# Mutating a minibinder against a putative acetyltransferase

The starting design is a 70-residue minibinder that lays one helix and two strands against its target, a putative acetyltransferase from Pseudomonadota. None of these binders was made or assayed, so all structures and binding effects are computed predictions.

Target sequence: MTAPGIGHWVETNPSDFDDWDALLQLLGDCFAGMEGRIDPPSSLNHLTAADLARKSETGDLFLMRITGRPVACAFGLATPACYHVGKLAVAAPQRGQGMAREILDAAARAAGSHGLTCLEVQTRVELRENHRLFRRLGFSLVAGTSHAGHSRARSLTFRRAL

Starting binder sequence: MLKDSEVMMRIIVESKEGKFLFERSYSGILYYLINGKIGKVPLSNDEFLEFVQSLNDLDREGKIKWYIAN

On the binder's first strand, Met8 and Met9 rest on the target strand around Leu141. The binder helix runs past target residues Arg135, His131, Arg128 and Val125, and ends near Arg152 and Arg154. The binder's last strand carries Trp66 and Ile68, which hydrogen-bond through their backbone to the target's Arg154 and Ser146. Each round mutates the best design so far, called the template, and is judged against it.

Round 1. The mutation is glutamate in place of Gln53, a binder helix residue that hydrogen-bonds to the target's Arg128, His131 and Val125 backbone. Predicted affinity is higher, and this design becomes the template. Glu53 gives up the bond to Val125 but keeps the one to His131 and forms a salt bridge with Arg128. The likely benefit is a negative charge beside an arginine, gained with almost no change in shape.

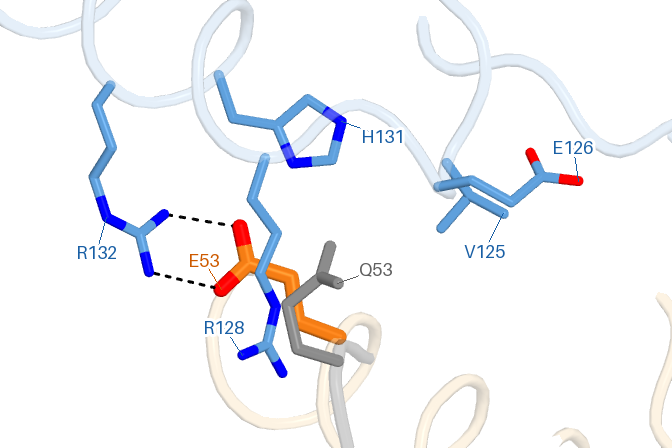
Glutamate in place of Gln53 near the target's Val125, Arg128 and His131, with the old side chain gray, the new one orange and target residues blue. In every panel, a dashed line is a polar contact in that particular model; only those that persist from model to model count as bonds in the text.

Round 2. The binder helix takes glutamine in place of Asn45, tyrosine in place of Phe48 and asparagine in place of Asp57. Asn45 and Phe48 both touch the target's Leu141, and Asp57 pairs with its Arg128. The set is predicted to be highly deleterious and is dropped. No reliable bound arrangement emerges. Losing the charge opposite Arg128 is a plausible cause, though crowding at Leu141 could also contribute.

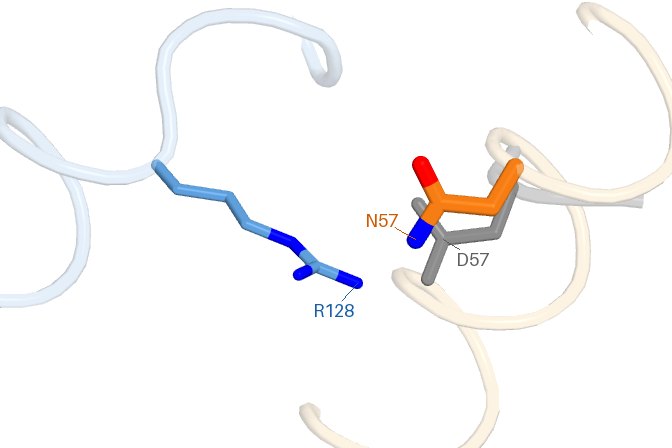
Asparagine in place of Asp57, overlaid on the template's pose beside the target's Arg128.

Round 3. This round puts asparagine in place of Asp46, glutamine in place of Asp59 and lysine in place of Arg60. Asp46 forms a salt bridge with the target's Arg135, Asp59 does so with Arg152 and Arg154, and Arg60 only grazes Arg37. Together the mutations are predicted to diminish binding sharply, so the template stands. The variant cannot be placed on the target with confidence. Removing two acids that face arginines probably costs too much, although their shares cannot be separated.

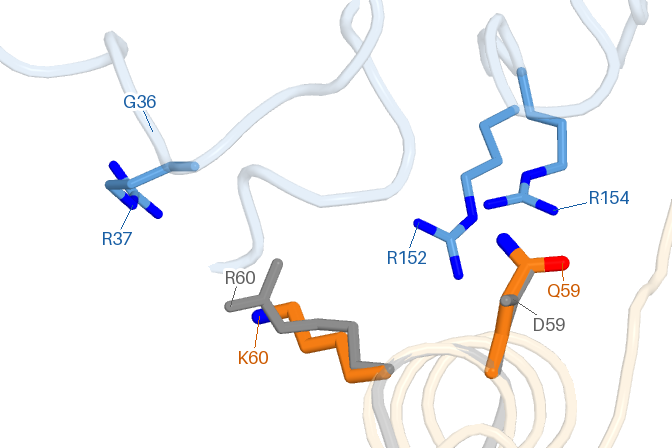
Glutamine in place of Asp59 and lysine in place of Arg60, overlaid on the template's pose near the target's Arg37, Arg152 and Arg154.

Round 4. The binder receives lysine in place of Pro42, tyrosine in place of Trp66 and phenylalanine in place of Ile68. Pro42 has no lasting contact with the target, Trp66 lies against its Val125 and Arg154, and Ile68 covers its Gly144 and Thr145. The combination is predicted to be beneficial, and all three are carried forward. Phe68 extends its reach to Arg154 and Leu156, while Tyr66 stays on Arg154 but leaves Val125. Lys42 remains out of contact, and the binder's Arg60 finds a salt bridge with the target's Glu126. Fuller packing by the ring at 68 is an attractive explanation, but this round does not isolate it.

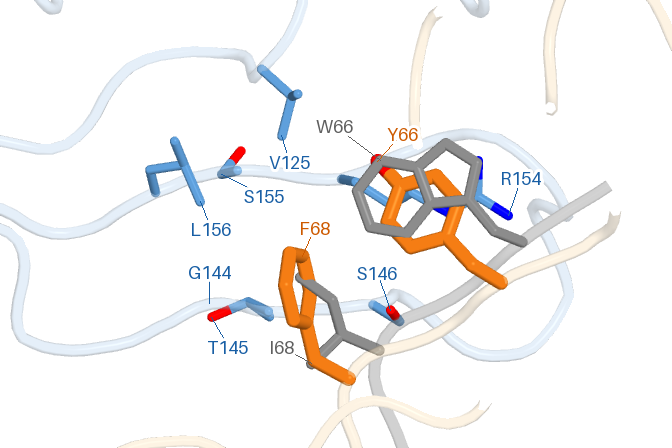
Phenylalanine in place of Ile68 and tyrosine in place of Trp66, with the target's Val125, Gly144, Thr145, Arg154 and Leu156.

Round 5. The mutations are histidine in place of Asn56, which touches the target's Val125, and glutamate in place of Asp59, which pairs with its Arg152 and Arg154. They are predicted to boost binding, and both enter the template. His56 still rests on Val125, Glu59 pairs with Arg154 alone, and the bridge from Arg60 disappears. The binder's Asn45 and Val52 pick up contacts with the target's Ser140 and Leu141. The helix may sit a little better, but the contacts do not clearly explain the gain.

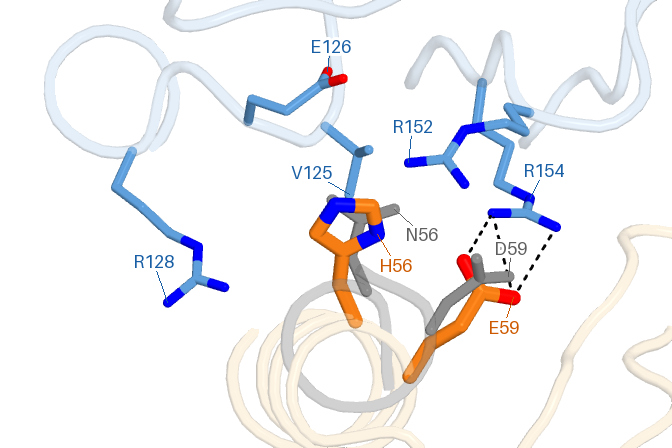
Histidine in place of Asn56 and glutamate in place of Asp59, near the target's Val125, Arg152 and Arg154.

Round 6. Here the binder has tyrosine in place of Glu53 and glutamate in place of Tyr66. Glu53 lies against the target's Arg128 and His131, hydrogen-bonding to both, and Tyr66 lies along its Arg154. Predicted affinity is far lower, and neither mutation is kept. The model finds no dependable binding position. A bulky ring may not fit at 53, and an acid at 66 may be a poor substitute for aromatic packing, even beside an arginine.

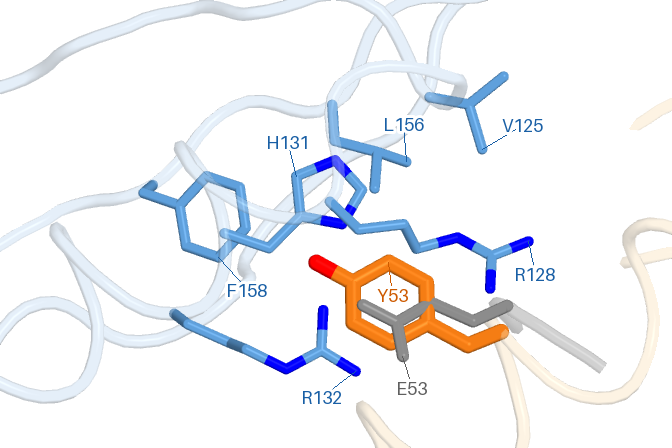
Tyrosine in place of Glu53, overlaid on the template's pose among the target's Val125, Arg128, His131 and Arg132.

Round 7. The only mutation is arginine in place of Glu53, the binder residue that meets the target's Arg128 and His131. It is predicted to be severely damaging and is discarded. No convincing complex forms. This position alone accounts for the loss, probably because a long, positive side chain is both crowded and repelled near Arg128.

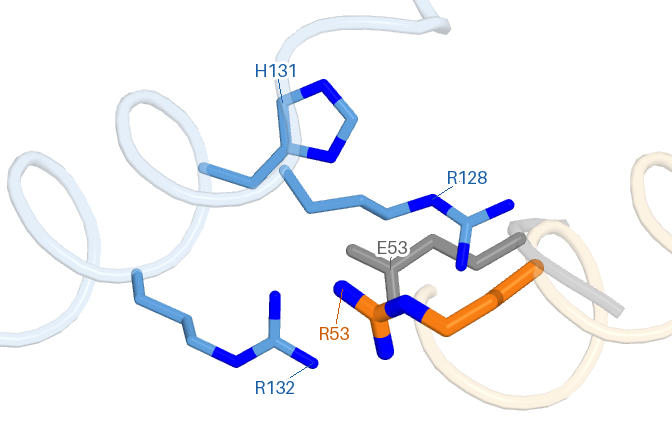
Arginine in place of Glu53, overlaid on the template's pose by the target's Arg128, His131 and Arg132.

Round 8. The last strand gets valine in place of Phe68, whose ring covers the target's Gly144, Thr145, Arg154 and Leu156. This is predicted to be very harmful, so phenylalanine stays. Val68 keeps the backbone hydrogen bond to Ser146 but loses Thr145 and Leu156, and the binder's Met9 slips off the target's Leu141 and Val142. Valine suits strands well, yet it appears too small to fill this shallow surface.

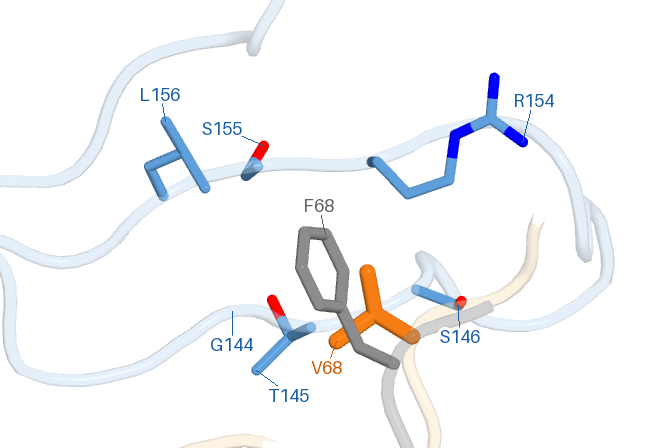
Valine in place of Phe68, with the target's Gly144, Thr145, Ser146, Arg154 and Leu156.

Round 9. This variant has asparagine in place of Asp46, histidine in place of Tyr67 and tyrosine in place of Phe68. Asp46 pairs with the target's Arg135, Tyr67 just brushes its Ser146 and Arg154, and Phe68 spans the patch from Gly144 to Leu156. The result is predicted to be roughly neutral, and the template is unchanged. Asn46 hydrogen-bonds to Arg135, His67 stays at the margin, and Tyr68 reproduces the contacts of phenylalanine. The charge at 46 thus seems dispensable, which shifts suspicion for round 3 toward positions 59 and 60.

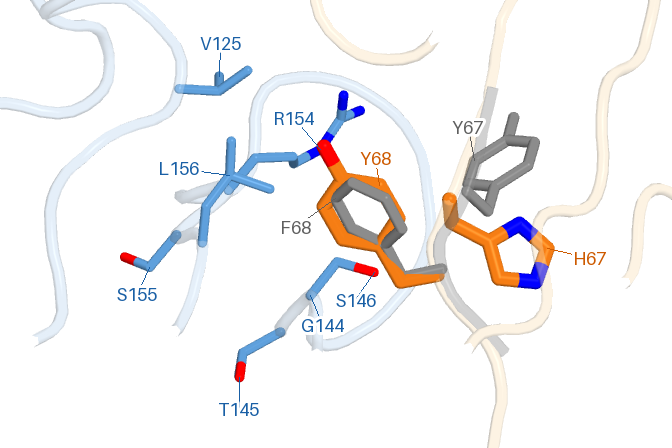
Tyrosine in place of Phe68 and histidine in place of Tyr67, near the target's Gly144, Ser146, Arg154 and Leu156.

Round 10. The helix takes leucine in place of Asn45, which touches the target's Ser140, and isoleucine in place of Glu53, which bonds to its Arg128 and His131. The pair is predicted to be deleterious and is set aside. Leu45 settles against Arg135 and Leu141, while Ile53 contacts Val125 and Arg128 but loses His131. The binder's Glu50 gains a salt bridge with Arg128. The new contacts probably fail to repay the hydrogen bonds lost at 53.

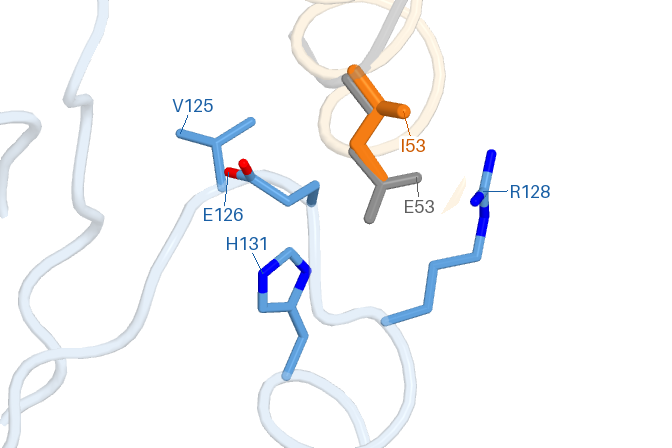
Isoleucine in place of Glu53, with the old binder overlaid on the new pose near the target's Val125, Arg128 and His131.

Round 11. The binder carries aspartate in place of His56, which rests on the target's Val125, and isoleucine in place of Phe68, which reaches its Arg154 and Leu156. Binding is predicted to be greatly diminished, and both are rejected. The placement of the binder becomes uncertain. Isoleucine held a pose in earlier templates, so the lost ring may be only part of the cause. Asp56 would also put a charge against nonpolar Val125 and near the target's Glu126.

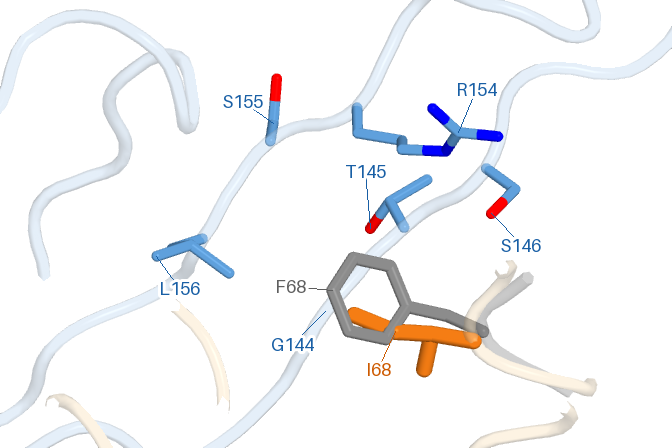
Isoleucine in place of Phe68, overlaid on the template's pose by the target's Gly144, Thr145, Arg154 and Leu156.

Round 12. A hydroxyl moves between rings, with phenylalanine in place of Tyr66 and tyrosine in place of Phe68. Both template rings lean on the target's Arg154, and Phe68 also covers Gly144, Thr145 and Leu156. The exchange is predicted to be strongly damaging and is not adopted. The backbone hydrogen bonds survive, but neither ring now lies against Arg154, and Tyr68 also leaves Leu156. Since Tyr68 was tolerated in round 9, the likelier cause is the missing hydroxyl at 66, or the two mutations in combination.

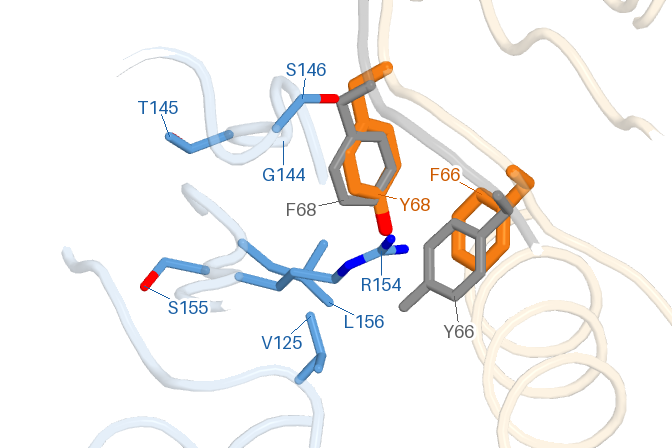
Tyrosine in place of Phe68 and phenylalanine in place of Tyr66, with the target's Gly144, Thr145, Arg154 and Leu156.

Round 13. The mutations are lysine in place of Leu49 and glutamine in place of Glu53. Leu49 nestles among the target's His131, Arg135 and Phe158, and Glu53 sits one helical turn away at Arg128. Predicted affinity is much lower, and the template holds. No credible pose is found. Glutamine at 53 supported a pose in the starting design, so Lys49 is the stronger suspect: it brings a positive charge into a partly nonpolar pocket edged by arginine.

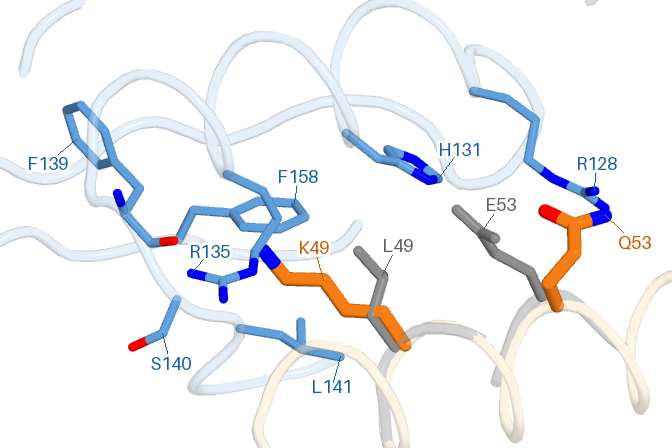
Lysine in place of Leu49 and glutamine in place of Glu53, overlaid on the template's pose near the target's Arg128, His131, Arg135 and Phe158.

Round 14. This round places leucine in place of Phe48, which touches the target's Leu141, and valine in place of Leu49, which touches its His131, Arg135 and Phe158. The pair is predicted to be advantageous and gives the new template. Leu48 stays on Leu141, and Val49 keeps all three partners while adding Leu141. The binder's Met8 and Asn45 also close in on Leu141, with Asn45 hydrogen-bonding to its backbone. Smaller nonpolar side chains may let the helix sit nearer the target, though neither mutation can be credited alone.

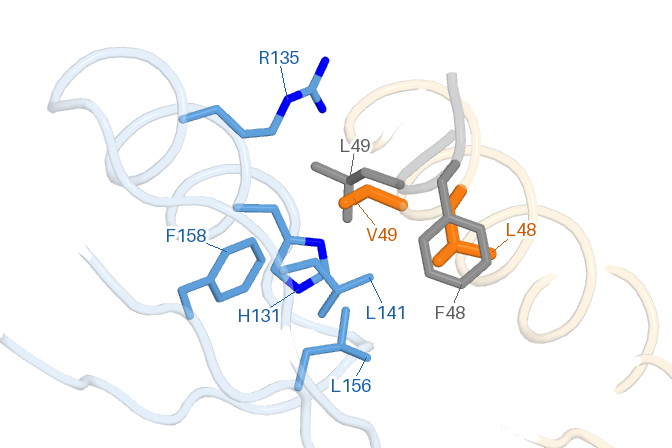
Valine in place of Leu49 and leucine in place of Phe48, with the target's His131, Arg135, Leu141 and Phe158.

Round 15. The binder takes alanine in place of Val49, asparagine in place of Asp57 and tyrosine in place of Phe68. Val49 occupies the target pocket by Phe158, Asp57 pairs with Arg128, and Phe68 now touches Val125 as well as its earlier partners. The set is predicted to be highly harmful and goes no further. The modelled complex is unreliable. Alanine may underfill the pocket, and Asn57 removes the same salt bridge as in round 2. Either seems a likelier cause than the previously tolerated Tyr68.

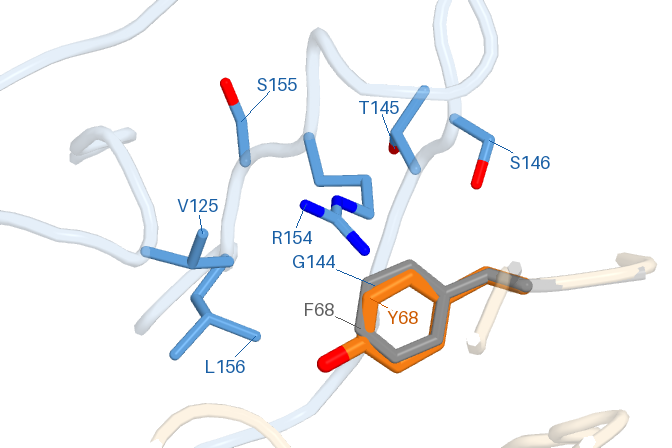
Tyrosine in place of Phe68, near the target's Val125, Gly144, Thr145, Arg154 and Leu156.

Round 16. The mutations are lysine in place of Arg60, which hydrogen-bonds to the backbone of the target's Arg37, and valine in place of Phe68, which covers its Val125, Gly144, Thr145, Arg154 and Leu156. They are predicted to diminish binding severely, and neither is retained. Lys60 makes no persistent contact. Val68 still bonds to Ser146, but its packing shrinks to Gly144 alone. Round 8 suggests that the valine could be enough to explain the loss.

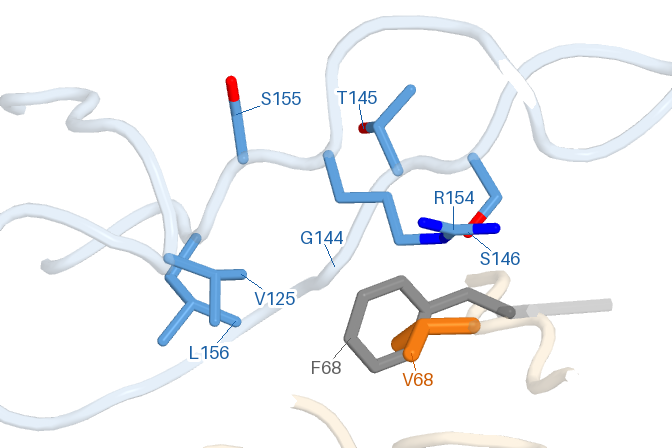
Valine in place of Phe68, among the target's Val125, Gly144, Ser146, Arg154 and Leu156.

The best design overall is the one from round 14, which also carries the mutations of rounds 1, 4 and 5. Its predicted affinity is far higher than that of the starting design, and its interface is modelled with confidence.

Final binder sequence: MLKDSEVMMRIIVESKEGKFLFERSYSGILYYLINGKIGKVKLSNDELVEFVESLHDLEREGKIKYYFAN

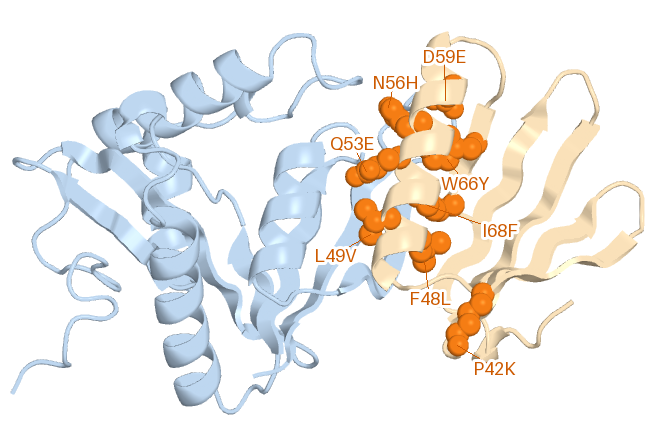
The final complex, with the target pale blue, the binder pale orange and the side chains that differ from the start as orange spheres.

The predictions favor a binder that meets this target's arginines with acids and covers the surfaces between them with well-sized nonpolar groups. The clearest preferences are glutamate at binder position 53, facing the target's Arg128 and His131, and an aromatic ring at 68, over its Gly144, Thr145 and Leu156. Phenylalanine serves at 68, and tyrosine can be tolerated. Evidence from combined mutations supports tyrosine at 66 and an acid at 59 for the target's Arg154, aspartate at 57 for Arg128, and histidine at 56 on Val125. It also supports leucine at 48 and valine at 49 around the target's Leu141 and Phe158, beside the binder's Met8 and Met9. Positions 46 and 67 look more forgiving. The predictions argue against arginine at 53 and valine at 68 and, less directly, against nonpolar or aromatic residues at 53, lysine or alanine at 49, an acid at 56, and removing the charge at 57 or 59.